Q: The target is acyl carrier protein from Bacillota: MLAKLKEIIASIMKIDVSGITEASRLKEDLKADSLDKINMLMALEEAYDIEMDEDEALAFKTVGDVVEYLAKEL

The starting binder is a nanobody, numbered sequentially along its chain: QVQLVESGGGLVQAGGSLRLSCAASGSDDPIRRAGWYRQAPGKERELVAAIVVEAGKTYYADSVKGRFTISRDNAKNTVYLQMNSLKPEDTAVYYCAARFRSSSGLYWGQGTQVTVSS

Backbone model:
Amino acid sequence: MLAKLKEIIASIMKIDVSGITEASRLKEDLKADSLDKINMLMALEEAYDIEMDEDEALAFKTVGDVVEYLAKEL
Amino acid sequence: QVQLVESGGGLVQAGGSLRLSCAASGSDDPIRRAGWYRQAPGKERELVAAIVVEAGKTYYADSVKGRFTISRDNAKNTVYLQMNSLKPEDTAVYYCAARFRSSSGLYWGQGTQVTVSS
Repeated sequence: MLAKLKEIIASIMKIDVSGITEASRLKEDLKADSLDKINMLMALEEAYDIEMDEDEALAFKTVGDVVEYLAKEL
Repeated sequence: QVQLVESGGGLVQAGGSLRLSCAASGSDDPIRRAGWYRQAPGKERELVAAIVVEAGKTYYADSVKGRFTISRDNAKNTVYLQMNSLKPEDTAVYYCAARFRSSSGLYWGQGTQVTVSS
């Protein structure tokens, strides 16, 4: 789960996957804006075949928040 | 069978405008979310604008804010990208991608070329 999530985030943000941890803050550390979070939402919905609300995606603060959300949905 | 058909690309001088269209056909299933991506030669595809239709919210990459506008025609199940103040760095193949309300997965258009000359 975490490795696949890191690859998705790295592709979207155009960064090296090795710099991503669960503690990584999406905005402050990875510099994700709202568009990046919507991009991530769409990529996660496709990759995991789930349905996400955009308000939930915009509320994630860390990679760990995303991991926790996915663990509950899967 | 649902299809996304892009149109409106072409050659334009810097400072000019183009309007891209992405029409959903083959179903009454409304577009729930859509995005415009672009891919320049030798570069990775990037999302430049997104719309969440039911919330009426739009999102833009910093490189296009104030110049590009994504919108939807509710009656035609069509998403638009109005591109103003075009720059040579906007040159790319533009793709729309959409998620429909009742279907899973993300559907992609074929792409339309936009070329901005100096």

A: The structures and effects on binding described here are a computer model's plausible guesses, not measurements.

Q: In the first round, what do the binder swaps R33→G, A50→K and L106→P do to binding?

A: They weaken predicted binding, so the starting design remains the template. No reliable pose emerges. Glycine cannot keep R33's salt bridge to target E45, and proline may distort CDR3 where L106 meets target M42.

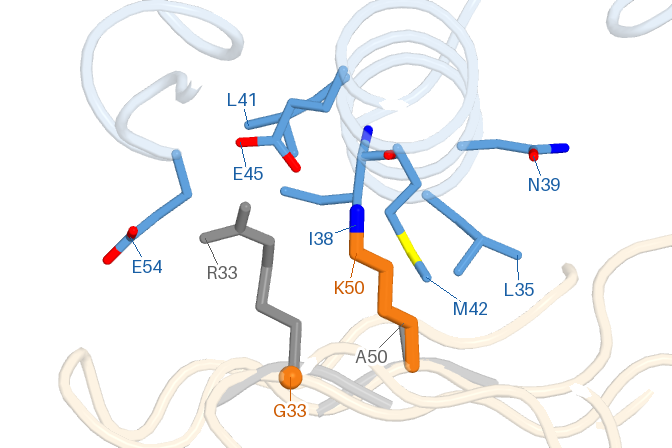
R33→G and A50→K overlaid on the earlier pose near target L35, I38 and E45, with old side chains gray, new ones orange and target residues blue. In every panel, a dashed line is a polar contact in that particular model; only those that persist from model to model count as bonds in the text.

Q: How do R33→I, R99→I and S104→P affect the bound state?

A: It is predicted to be stabilised, and this becomes the template. Both arginines give up salt bridges to target E45, but both isoleucines rest against target M42, while binder R32 switches its bridge from target E51 to E45. Covering the greasy methionine plausibly helps, though the swaps are not separated.

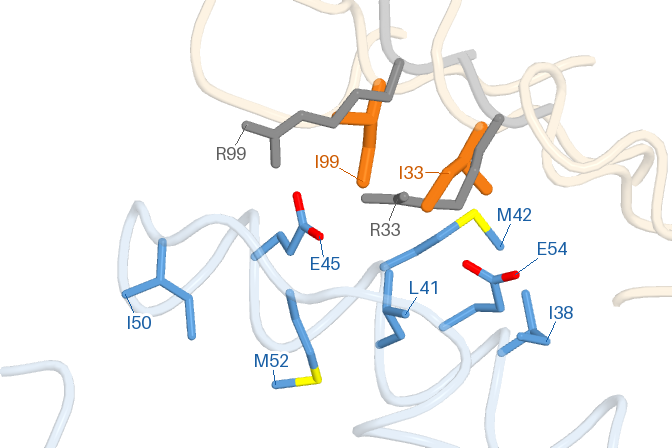
R33→I and R99→I beside target L41, M42 and E45.

Q: Is the effect of Y59→F, R101→K and L106→F on affinity positive, negative or null?

A: Negative, by prediction; the template stays. Binder F59 keeps the tyrosine's contacts, K101 still only grazes target E51, and F106 adds target M42 to its E46 contact. These contacts don't explain the decline.

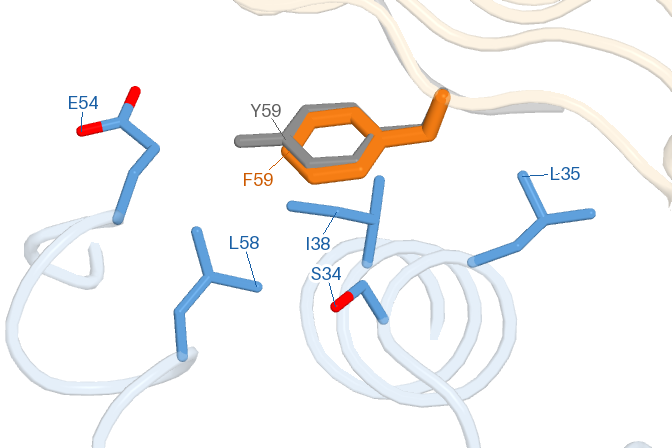
Y59→F beside target S34, L35, I38 and L58.

Q: What do V52→R, I99→M and R101→N do to binding?

A: They weaken modelled binding and are dropped. In CDR2, R52 forms salt bridges with target E54 and D55, but the pose shifts and binder K57 loses its own bridge to D55. The new pairings may simply displace useful ones.

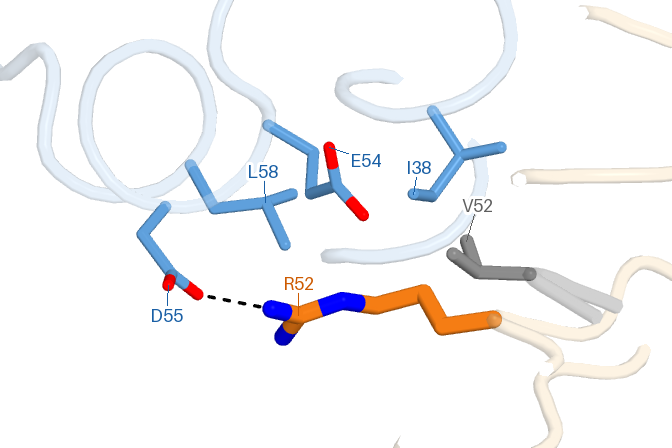
V52→R beside target E54, D55 and L58.

Q: How would you characterise the impact of K57→G and L106→W on the bound state?

A: It is greatly destabilised in the prediction. Glycine forfeits the bridge to target D55. The tryptophan reaches target M42, but binder I99 loses touch with target E45. Lost charge or added bulk could be responsible.

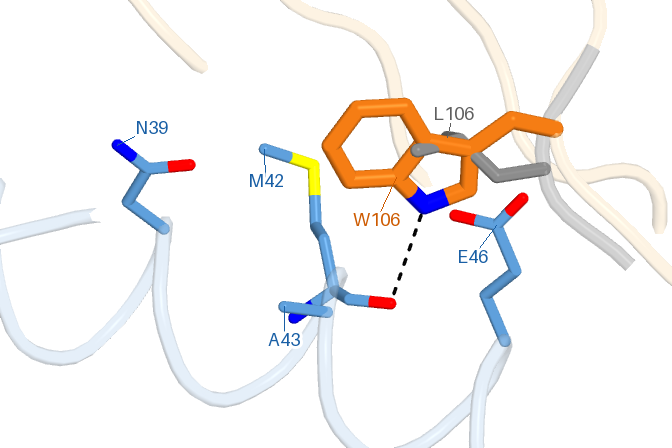
L106→W beside target M42 and E46.

Q: Are R32→Y, V52→K and P104→R positive, negative or null for affinity?

A: Strongly negative, as computed, with no dependable pose. Tyrosine in CDR1 cannot reproduce the arginine's salt bridge to target E45, and adding positive charge elsewhere evidently doesn't compensate.

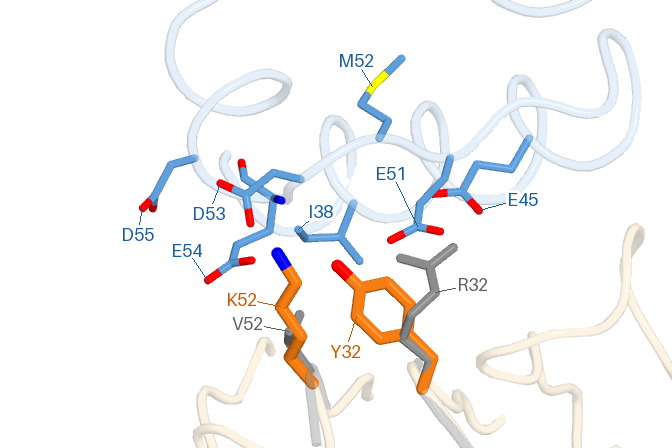
V52→K and R32→Y overlaid on the earlier pose near target E45, E51 and E54.

Q: What happens to binding with R32→E, Y59→E and L106→N?

A: Predicted binding weakens sharply, and the pose moves. Binder E32 sits near the like-charged target E54, and N106 makes no lasting contact. Where the tyrosine lay against target S34, L35, I38 and L58, E59 only brushes S34. Repulsion and lost hydrophobic contact probably both matter.

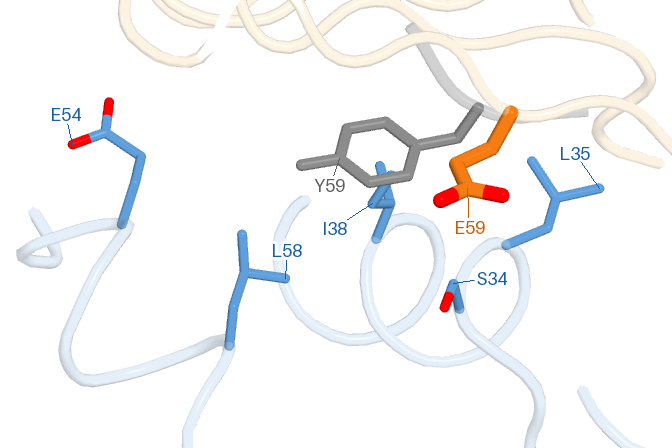
Y59→E beside target S34, L35, I38 and L58.

Q: What is the impact of V52→L and F100→L on the bound state?

A: The modelled complex is stabilised, giving a new template. The longer L52 keeps contact with target E54 and reaches I38. Binder A50 also settles against I38 and R32 gains a bridge to E54, although Y59 leaves target L58. Binder position 100 has no stable target contact before or after, so L52 is the likelier contributor, but an indirect effect remains possible.

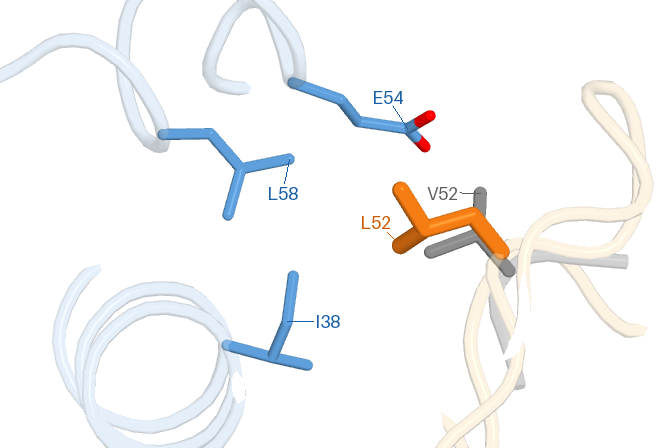
V52→L beside target I38, E54 and L58.

Q: Which way do I99→D and P104→R move affinity?

A: Far down, in the prediction, and no trustworthy pose remains. Aspartate would put negative charge where the isoleucine lay against target M42 and E45, a probable mismatch with both.

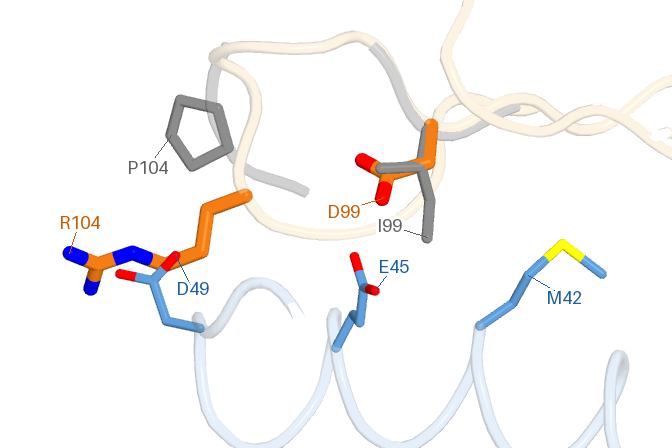
P104→R and I99→D overlaid on the earlier pose near target M42, E45 and D49.

Q: What do I99→L, S102→G and S103→V do to binding?

A: They weaken predicted binding, so the template holds. Binder L99 keeps the isoleucine's partners, G102 gains a backbone hydrogen bond to target E51, and R32 adds a salt bridge there. The contacts offer no explanation for the drop.

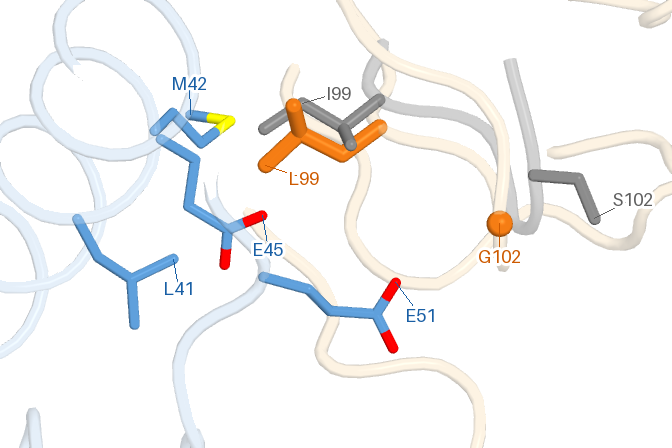
I99→L and S102→G beside target M42, E45 and E51.

Q: How does the bound state respond to I99→L, R101→E and L106→K?

A: It is predicted to be much less stable, and the nanobody docks differently. Binder K106 trades target M42 and E46 for salt bridges with D33 and D36, E101 hydrogen-bonds to target K14, and L99 leaves M42. These polar contacts seem a poor substitute for covering the methionine.

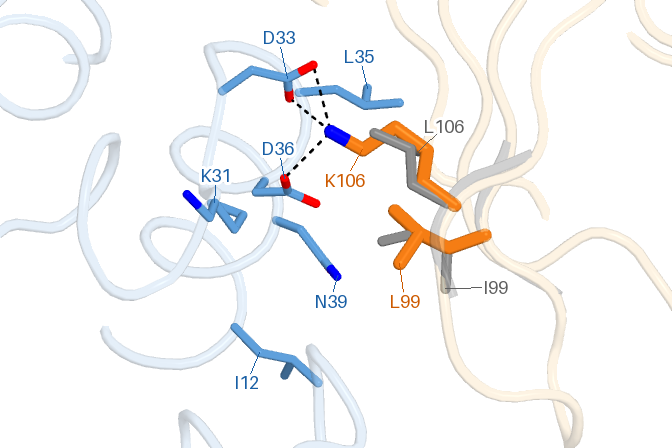
L106→K and I99→L near target D33, D36 and N39, with the old binder overlaid on the new pose.

Q: Is the effect of R32→H and L106→M on affinity positive, negative or null?

A: Heavily negative, by prediction. The methionine keeps the leucine's partners, but histidine offers only a hydrogen bond to target E54, where arginine bridged E45 and E54. Binder Y37 and A50 also lose packing contacts. The shorter, mostly neutral histidine is the likelier cause.

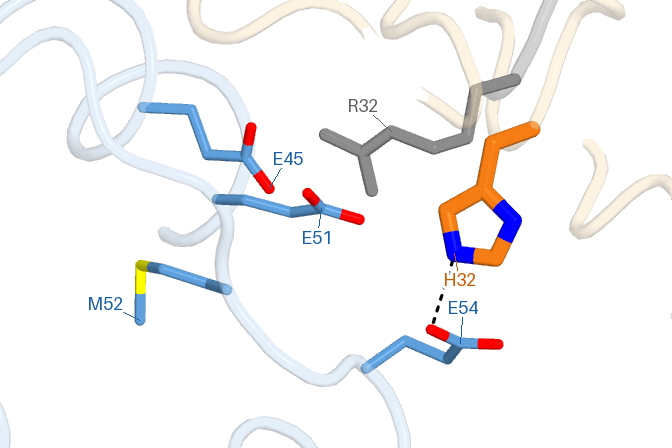
R32→H beside target E45, E51 and E54.

Q: What do I33→L and Y59→N do to binding?

A: They greatly weaken computed binding. Binder L33 keeps target M42 but exchanges L41 for I38, while N59 keeps target L35 and I38 but loses S34. The contact changes are modest for such a fall; a small polar amide may cover this hydrophobic patch poorly.

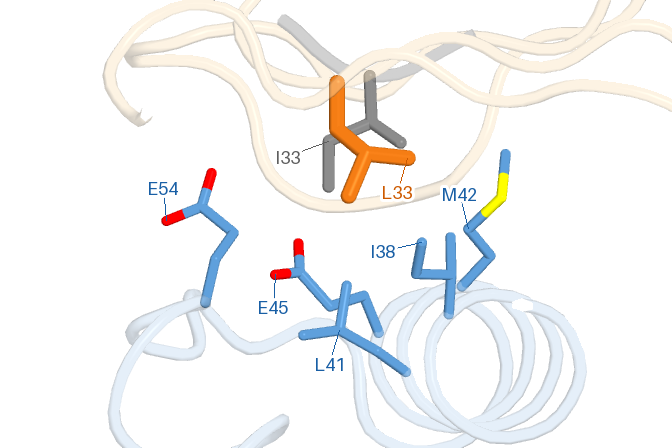
I33→L beside target I38, L41 and M42.

Q: How do A50→D, I99→T and P104→D affect the bound state?

A: The prediction is severe destabilisation, without a credible pose. Aspartate replaces an alanine tucked against target I38, where burying charge should be costly, and threonine offers target M42 less hydrophobic surface. Extra negative charge probably also suits this acidic target badly.

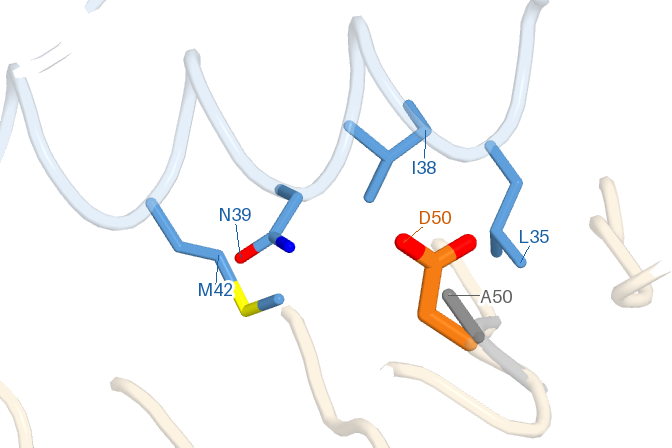
A50→D overlaid on the earlier pose near target L35, I38 and N39.

Q: What is the effect of A50→F, I99→A and L106→Y on affinity?

A: Strongly negative, as modelled, and the pose is uncertain. Phenylalanine may not fit beside target I38, while alanine and tyrosine reshape the CDR3 surface that lies over target M42.

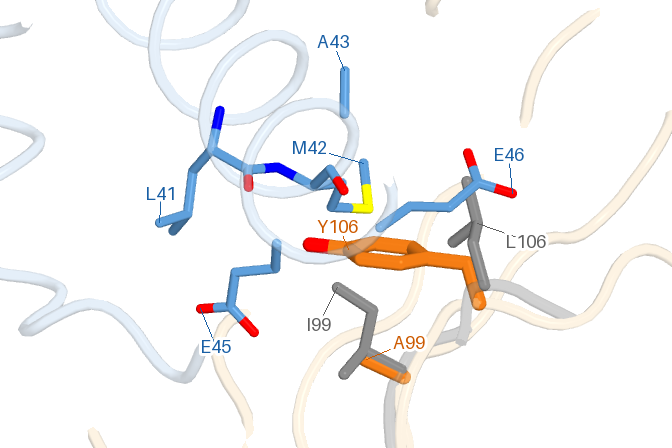
L106→Y and I99→A overlaid on the earlier pose near target M42, E45 and E46.

Q: What do R32→E and I33→K do to binding?

A: They weaken predicted binding drastically, leaving no convincing pose. Glutamate would face the target acids that arginine paired with, and lysine would bring charge to hydrophobic target L41 and M42.

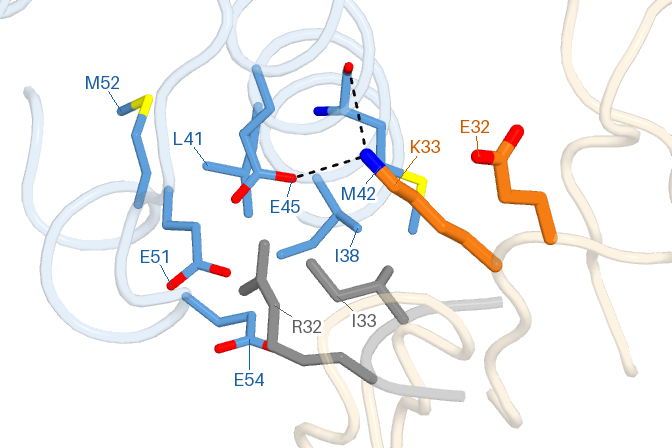
I33→K and R32→E overlaid on the earlier pose near target L41, M42, E45 and E54.

Q: Which design is best overall?

A: The template carrying R33→I, V52→L, R99→I, F100→L and S104→P. It is predicted to bind far better than the start, with moderate confidence in its interface.

Its sequence is: QVQLVESGGGLVQAGGSLRLSCAASGSDDPIRIAGWYRQAPGKERELVAAILVEAGKTYYADSVKGRFTISRDNAKNTVYLQMNSLKPEDTAVYYCAAILRSSPGLYWGQGTQVTVSS

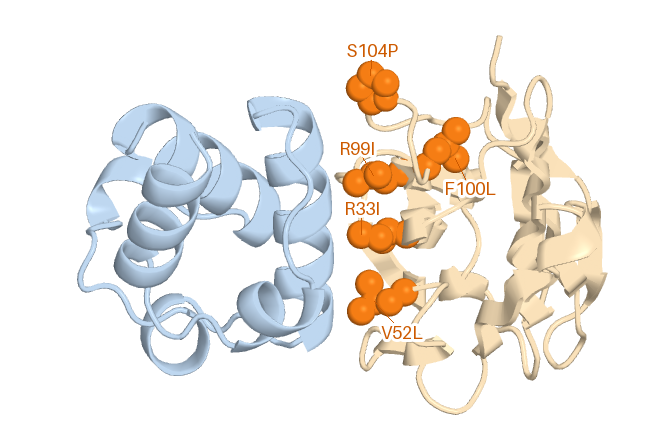
The whole final complex, with the target pale blue, the binder pale orange and side chains that differ from the start as orange spheres.

Q: What does this target want from a binder?

A: The predictions favor hydrophobic cover for the target helix bearing L35, I38, L41 and M42. Binder I33, I99 and L106 surround M42, while small A50, aliphatic L52 and aromatic Y59 cover I38. In the framework, Y37 and L47 meet target N39 and M42, and E44 and R45 touch target K14.

Around that patch, they favor well-placed positive side chains: binder R32 for target E45 and E54, and K57 for target D55. They disfavor replacing R32, putting charge at binder positions 33, 50, 59 or 99, and adding bulk at 50 or 106. Because the swaps come in groups, these preferences are inferences, and extra salt bridges alone do not guarantee better predicted binding.